# Side-chain replacements in a minibinder against dUTP diphosphatase

The target is dUTP diphosphatase, the enzyme that hydrolyses dUTP to dUMP and so helps keep uracil out of DNA.

Target sequence: MELKVKKLVPEAVLPQKNHITDSGFDLYSVEDRTLRTGERTCIRTGIACMFPQGFGGEIRGRSGLTTKTGLMVLQGTIDSDYRGELLVIVHNLGEEYTIHKGDRIAQLIIEKIYPFSVVECEDFSTETTRGTNGFGSSGK

The site comprises a short target helix, its flanking loops and the neighbouring strands. The binder is a helical design of 71 residues.

Starting sequence: GRPERNKRRLNRLLRARRAGESIEDPEEFFEAFEEVIRAHPQLSEQEKAQLLRHLRENRAEKRRELREPAR

The two are predicted to dock like this:
């Protein structure tokens, strides 16, 4: 199964996995951007994706970036039919930092989308041990 | 005050890490970062919760790395 990727500029780097077992593809900046303390902005990747039918994406931060730089990547949902540039939203909680062209700044997780319909009901047919406690969010 | 002290401590630790120094006490780093997030004057409570969850995941991963030497 293939992820089709379009470079919007020649210098864009295609999403990459370091290991076949990694859950996400690395995303790279195509720009130099200096972020002041407290600044929130979008960083360009220079790519657009076409997900396979029934799939979408999620942009997440990389596990070590925040602890080295103080930059937080804000999680973003990429809808299955989105064809625009992937943008990475960053919020700088540390000192001034410069992202350089070619830096790995986030990861893309590809997720299957299940076509659930929402149906209102008055009662559930079976009570569970969890009951009304601790509903988790587990959507795609 | 304490928010400014924690912010300065965090920035010192970040600068040391970027210069190639080991973080002598990783828990000190995570504690400082959490306090900066919690005391941040411009983040909403929802934004703080998101950032703290992300930081806790990184902290848990770092603890596992320190407990599981090569075998």
């Amino acid at each position: 199964m293939e992820l089709k990727v379009k470079k919007l500029v020649p210098e864009a780097v295609l999403p990459q996995k370091n290991h076949i077992t990694d859950s996400g593809f690395d995303l790279y900046s195509v720009e130099d951007r200096t972020l002041r303390t407290g600044e929130r902005t979008c960083i360009r990747t220079g790519i657009a994706c076409m997900f396979p039918q029934g799939f979408g994406g999620e942009i997440r931060g990389r596990s070590g970036l925040t602890t080295k730089t103080g930059l937080m990547v804000l999680q973003g949902t990429i809808d299955s039919d989105y064809r625009g540039e992937l943008l990475v939203i960053v919020h700088n909680l540390g000192e001034e930092y410069t992202i350089h062209k070619g830096d790995r700044i986030a990861q893309l997780i590809i997720e299957k989308i299940y076509p659930f319909s929402v149906v209102e009901c008055e009662d559930f047919s079976t009570e569970t041990t969890r009951g009304t406690n601790g509903f988790g969010s587990s959507g795609k | 005050g304490r928010p400014e002290r924690n912010k300065r401590r965090l920035n010192r630790l970040l600068r040391a890490r970027r210069a190639g120094e080991s973080i002598e006490d990783p828990e000190e780093f995570f504690e400082a970062f959490e306090e900066v997030i919690r005391a941040h004057p411009q983040l909403s409570e929802q934004e703080k919760a998101q950032l703290l969850r992300h930081l806790r995941e990184n902290r848990a991963e770092k603890r596992r790395e320190l407990r599981e030497p090569a075998r």

All structures and outcomes here are computed predictions, untested by experiment. Each variant is compared with the parent sequence, meaning the best design up to that point.

## L14H

Were the binder to take on L14H in helix 1, the predicted result would be weaker binding. Histidine is more polar than leucine, but neither the starting design nor the variant can be placed reliably on the target, so contacts cannot explain the decline. L14 stays.

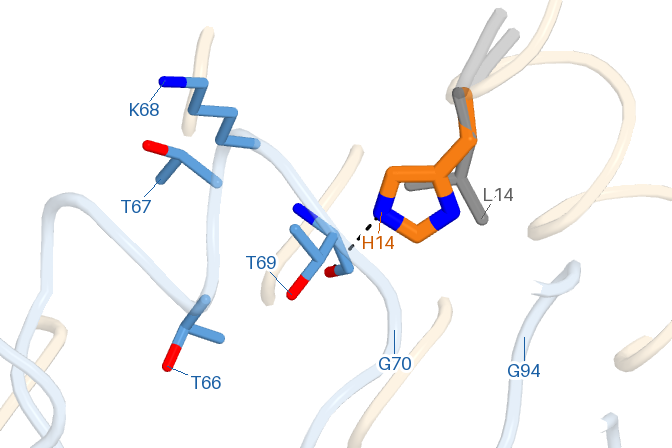
L14H, with the old side chain in gray, the new one in orange, and target residues T66 to G70 and G94 in blue. These views use one predicted model apiece and draw its polar contacts as dashes; the text goes by what most predictions agree on, which may be fewer bonds.

## R15Y

The R15Y variant looks like a worse binder than the parent sequence in the prediction. An aromatic ring replaces a positive charge on helix 1. With the binding mode still uncertain, the cause is unknown, and R15 is kept.

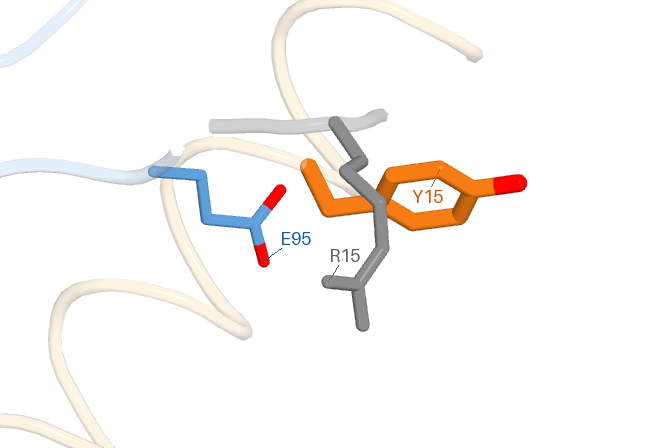
R15Y, shown with target residue E95.

## E47D

The likely effect of E47D is that predicted binding gets neither stronger nor weaker. This helix 3 side chain shortens but keeps its charge, and no dependable complex emerges. The replacement is not adopted.

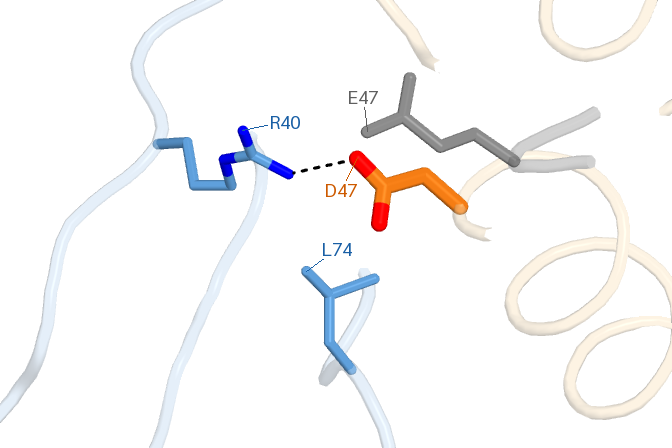
E47D, shown with target residues R40 and L74.

## R15L

The computed consequence of R15L is weakened binding, so it is dropped. Leucine, like tyrosine, removes the charge at this position. Arginine's charge may therefore matter, though there is no trustworthy geometry to support the inference.

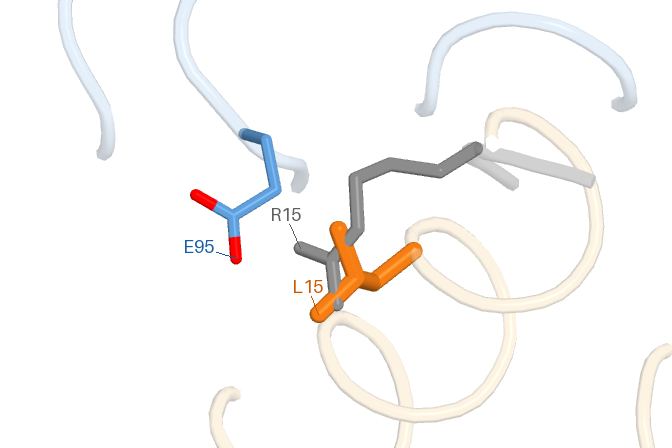
R15L, shown with target residue E95.

## E47L

Were the binder to take on E47L, no change in binding would be expected. Removing the acid makes as little difference as shortening it, at least in a binder with no settled position on the target. E47 remains.

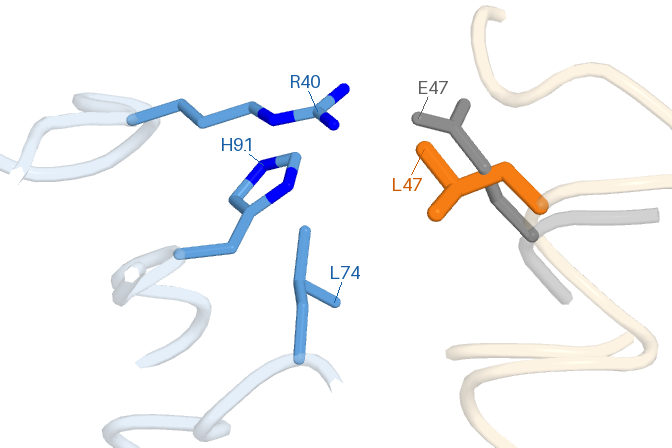
E47L, shown with target residues R40, L74 and H91.

## F30N

As modelled, the F30N variant looks like a worse binder than the parent sequence and is discarded. Asparagine is smaller, more polar and less suited to a helix than phenylalanine, so it may unsettle helix 2. Neither design offers reliable contacts to explain the result.

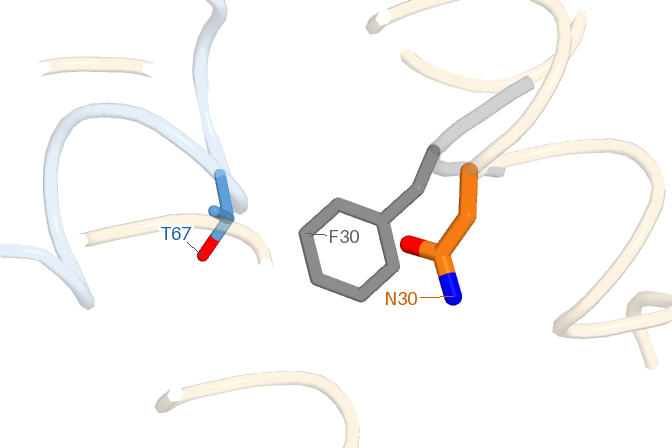
F30N, shown with target residue T67.

## E65L

The predicted effect of E65L is that binding gets far stronger. The binder now takes up a well-defined position, with L65 on helix 4 resting against target S63. Leucine favors helices and is easier to shield from water than charged glutamate, which may let this face settle against the target helix. E65L enters the parent sequence.

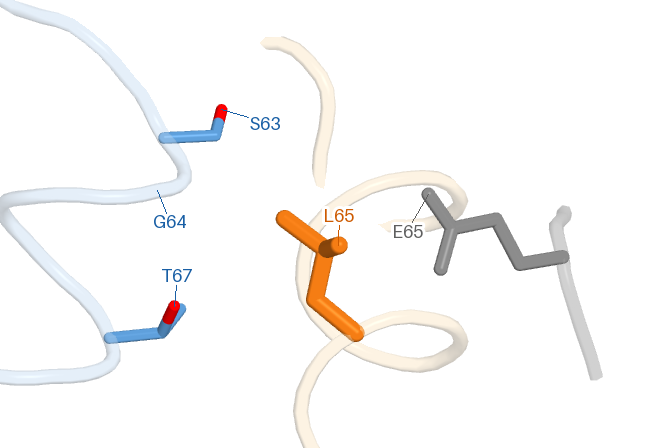
E65L, with the old binder laid onto the new pose beside target residues S63, G64 and T67.

## F33D

The expected consequence of F33D is greatly weakened binding. In the parent sequence, F33 on helix 2 nestles among target T66, G70, M72 and L93, whereas the variant has no clear binding mode. Aspartate probably fails because it brings a charge to a largely nonpolar patch and cannot fill the ring's space. F33 is retained.

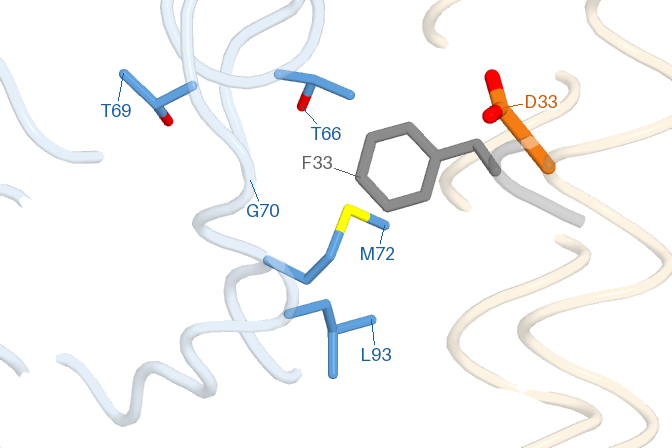
F33D, laid onto the earlier design's pose with target residues T66, T69, G70, M72 and L93.

## L65P

Were the binder to take on L65P, the result would be a large loss of predicted binding. Leucine's contact with target S63 gives way to an uncertain complex. Proline lacks the backbone amide hydrogen that a helix uses and may distort helix 4. The parent sequence keeps leucine.

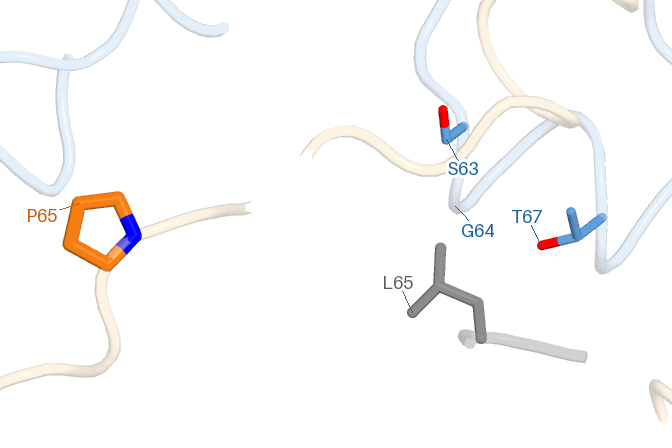
L65P, laid onto the earlier design's pose with target residues S63, G64 and T67.

## L65N

The L65N variant is predicted to be a far worse binder than the parent sequence and is set aside. Without leucine against target S63, the binder again loses its defined placement. Asparagine is neutral, so removing the original glutamate's charge seems insufficient: the position appears to need a nonpolar residue that also suits a helix.

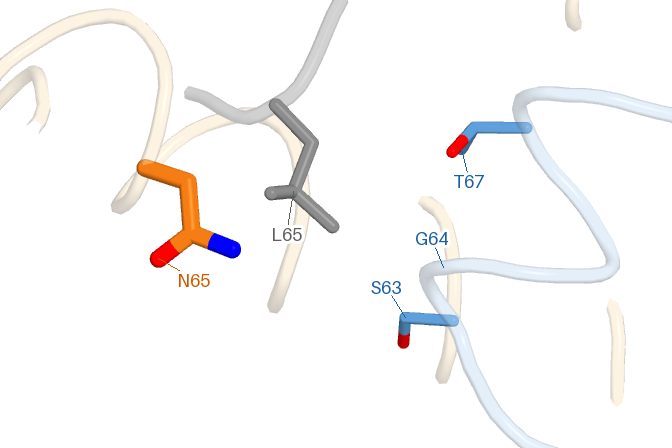
L65N, laid onto the earlier design's pose with target residues S63, G64 and T67.

## H54F

The likely effect of H54F is that modelled binding gets stronger. Histidine on helix 3 touches target M72, while phenylalanine lies against target G61, R62 and T66. The larger, nonpolar ring plausibly covers this surface better.

The wider interface shifts too, which may contribute. Binder R17 meets target K68, binder R18 hydrogen-bonds to that lysine's backbone, and binder R53 hydrogen-bonds to target Q75. Binder E61 and K62 lose contact with target S63 and T67, respectively. H54F is carried forward.

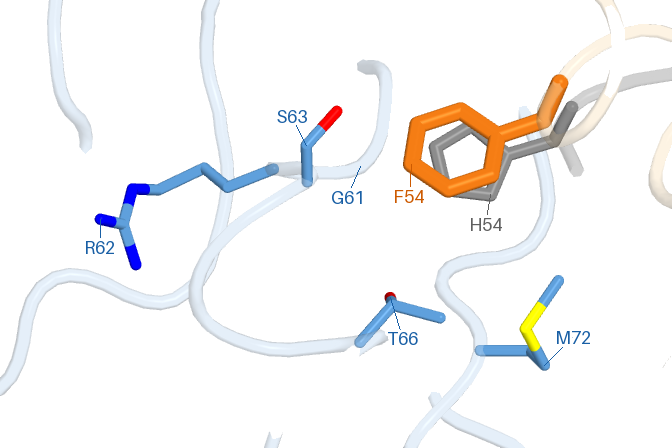
H54F, shown with target residues G61, R62, S63, T66 and M72.

## Q42R

The computed consequence of Q42R is preserved binding. The glutamine, in a binder loop, only grazes target G38, R40 and H91, while arginine forms a hydrogen bond to the backbone of target G38. Such a peripheral bond may gain little over bonding to water. Q42 stays.

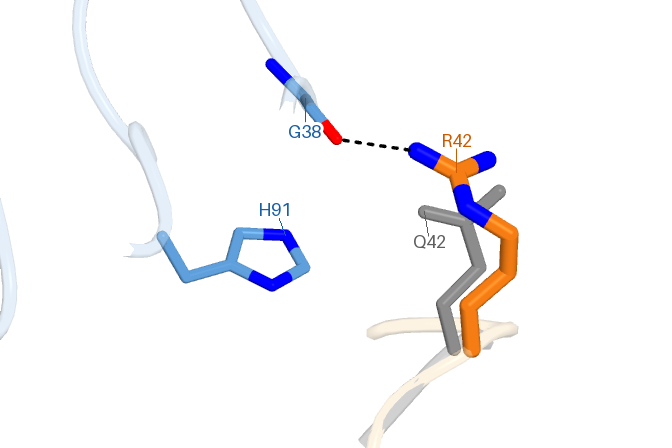
Q42R, shown with target residues G38 and H91.

## R18F

Were the binder to take on R18F, predicted binding would stay about the same. Arginine on helix 1 lies along target K68, hydrogen-bonds to its backbone and forms a salt bridge with target E95. Phenylalanine gives up the polar links and sits against target K68 and Y97.

Elsewhere, binder L14 and R17 lose contact with target K68, while the backbone of binder R71 gains a hydrogen bond to it. The gains and losses seem to cancel, and R18 is kept.

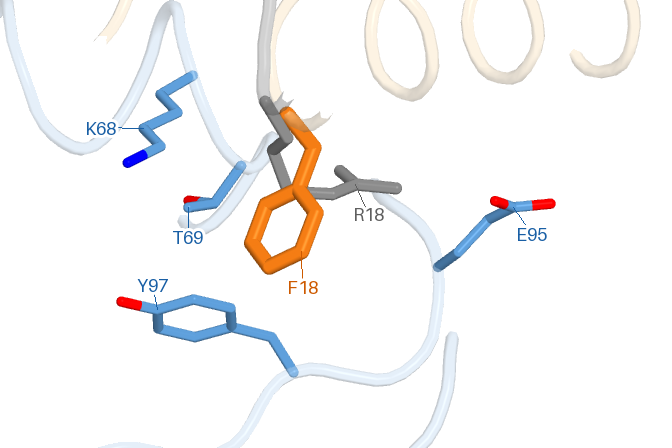
R18F, shown with target residues K68, T69, E95 and Y97.

## E57W

In the prediction, the E57W variant looks like neither a better nor a worse binder than the parent sequence. The loop glutamate's salt bridge with target R60 is exchanged for glancing contact with target R60, S63 and Q107, and binder R53 loses its hydrogen bond to target Q75. Neither polar link appears essential, and tryptophan's bulk finds little use. The replacement is not adopted.

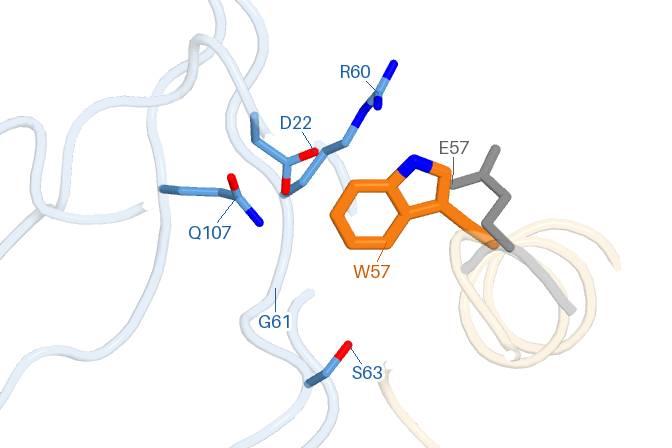
E57W, shown with target residues including R60, S63 and Q107.

## R17Y

The expected effect of R17Y is that binding gets much weaker. Tyrosine contacts target T67 and K68 as arginine does, but its helix 1 neighbours suffer. Binder L14 parts from target K68, and binder R18 loses both its hydrogen bond to that residue and its salt bridge with target E95.

The rigid ring may disturb how the helix sits. Because R18F loses the same links without penalty, those losses do not fully explain the drop. R17 remains.

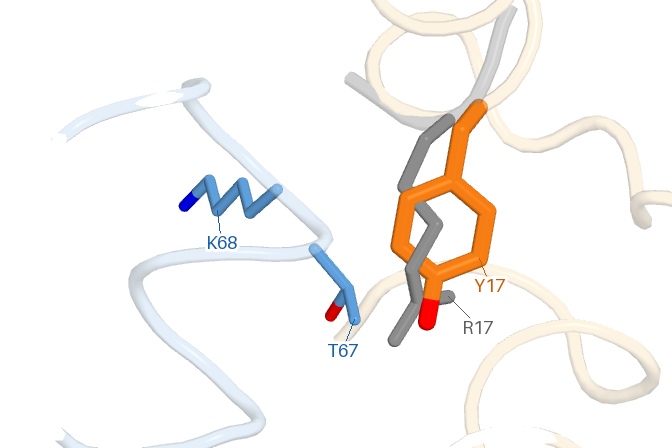
R17Y, shown with target residues T67 and K68.

## L51A

The predicted consequence of L51A is strengthened binding. Alanine on helix 3 keeps leucine's contacts with target M72 and L74. Binder L55 now also reaches target M72, and binder R18 reaches target Y97, while target Q75 loses its packing with binder Q50 and its hydrogen bond with binder R53. The smaller side chain may let the helix fit more snugly over the target strand. L51A joins the parent sequence.

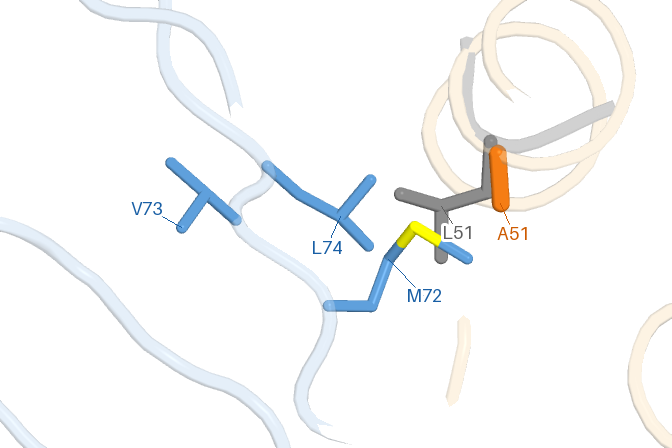
L51A, shown with target residues M72, V73 and L74.

## L14D

Were the binder to take on L14D, a large loss of binding would be expected. Leucine on helix 1 covers target K68, T69 and G70, and with aspartate the binder no longer docks convincingly. Burying a charge against the end of the target helix is probably costly. Together with L14H, this suggests a need for a nonpolar side chain, and L14 is retained.

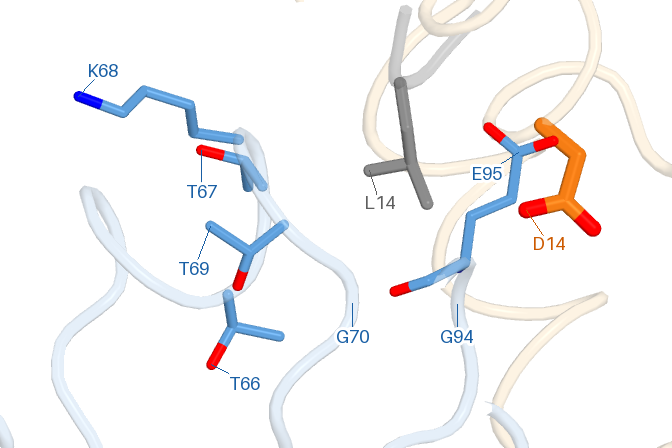
L14D, laid onto the earlier design's pose with target residues T66 to G70, G94 and E95.

## E65L, H54F and L51A together

The best design overall carries these three replacements. It has a confidently modelled interface and is predicted to bind far better than the starting design.

Final sequence: GRPERNKRRLNRLLRARRAGESIEDPEEFFEAFEEVIRAHPQLSEQEKAQALRFLRENRAEKRRLLREPAR

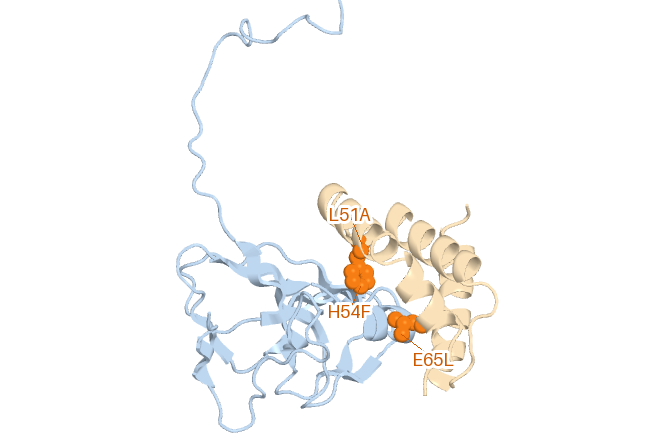
The final complex, with the target in pale blue, the binder in pale orange and the side chains that differ from the start as orange spheres.

## What this target wants from a binder

The predictions favor nonpolar side chains around the target's short helix and the adjoining strand. Binder F33 supplies an aromatic ring for target T66, G70, M72 and L93, and binder F54 supplies another for target G61, R62, T66 and M72. Leucine suits binder position 14, against target K68 to G70, and position 65, against target S63. At binder position 51, facing target M72 and L74, the smaller alanine is preferred to leucine.

On helix 1, the predictions favor arginine at position 17, which hydrogen-bonds to target T67 in the final model, and at position 15, which pairs with target E95 there. Binder position 18 accepts arginine or phenylalanine. The replacements at binder positions 42, 47 and 57 make little difference, although 47, like 15, is varied only before the binder has a defined placement.

The replacements to avoid are polar or charged residues at binder positions 14, 30, 33 and 65, proline at 65, tyrosine at 17, and tyrosine or leucine at 15, all of which come with weaker predicted binding.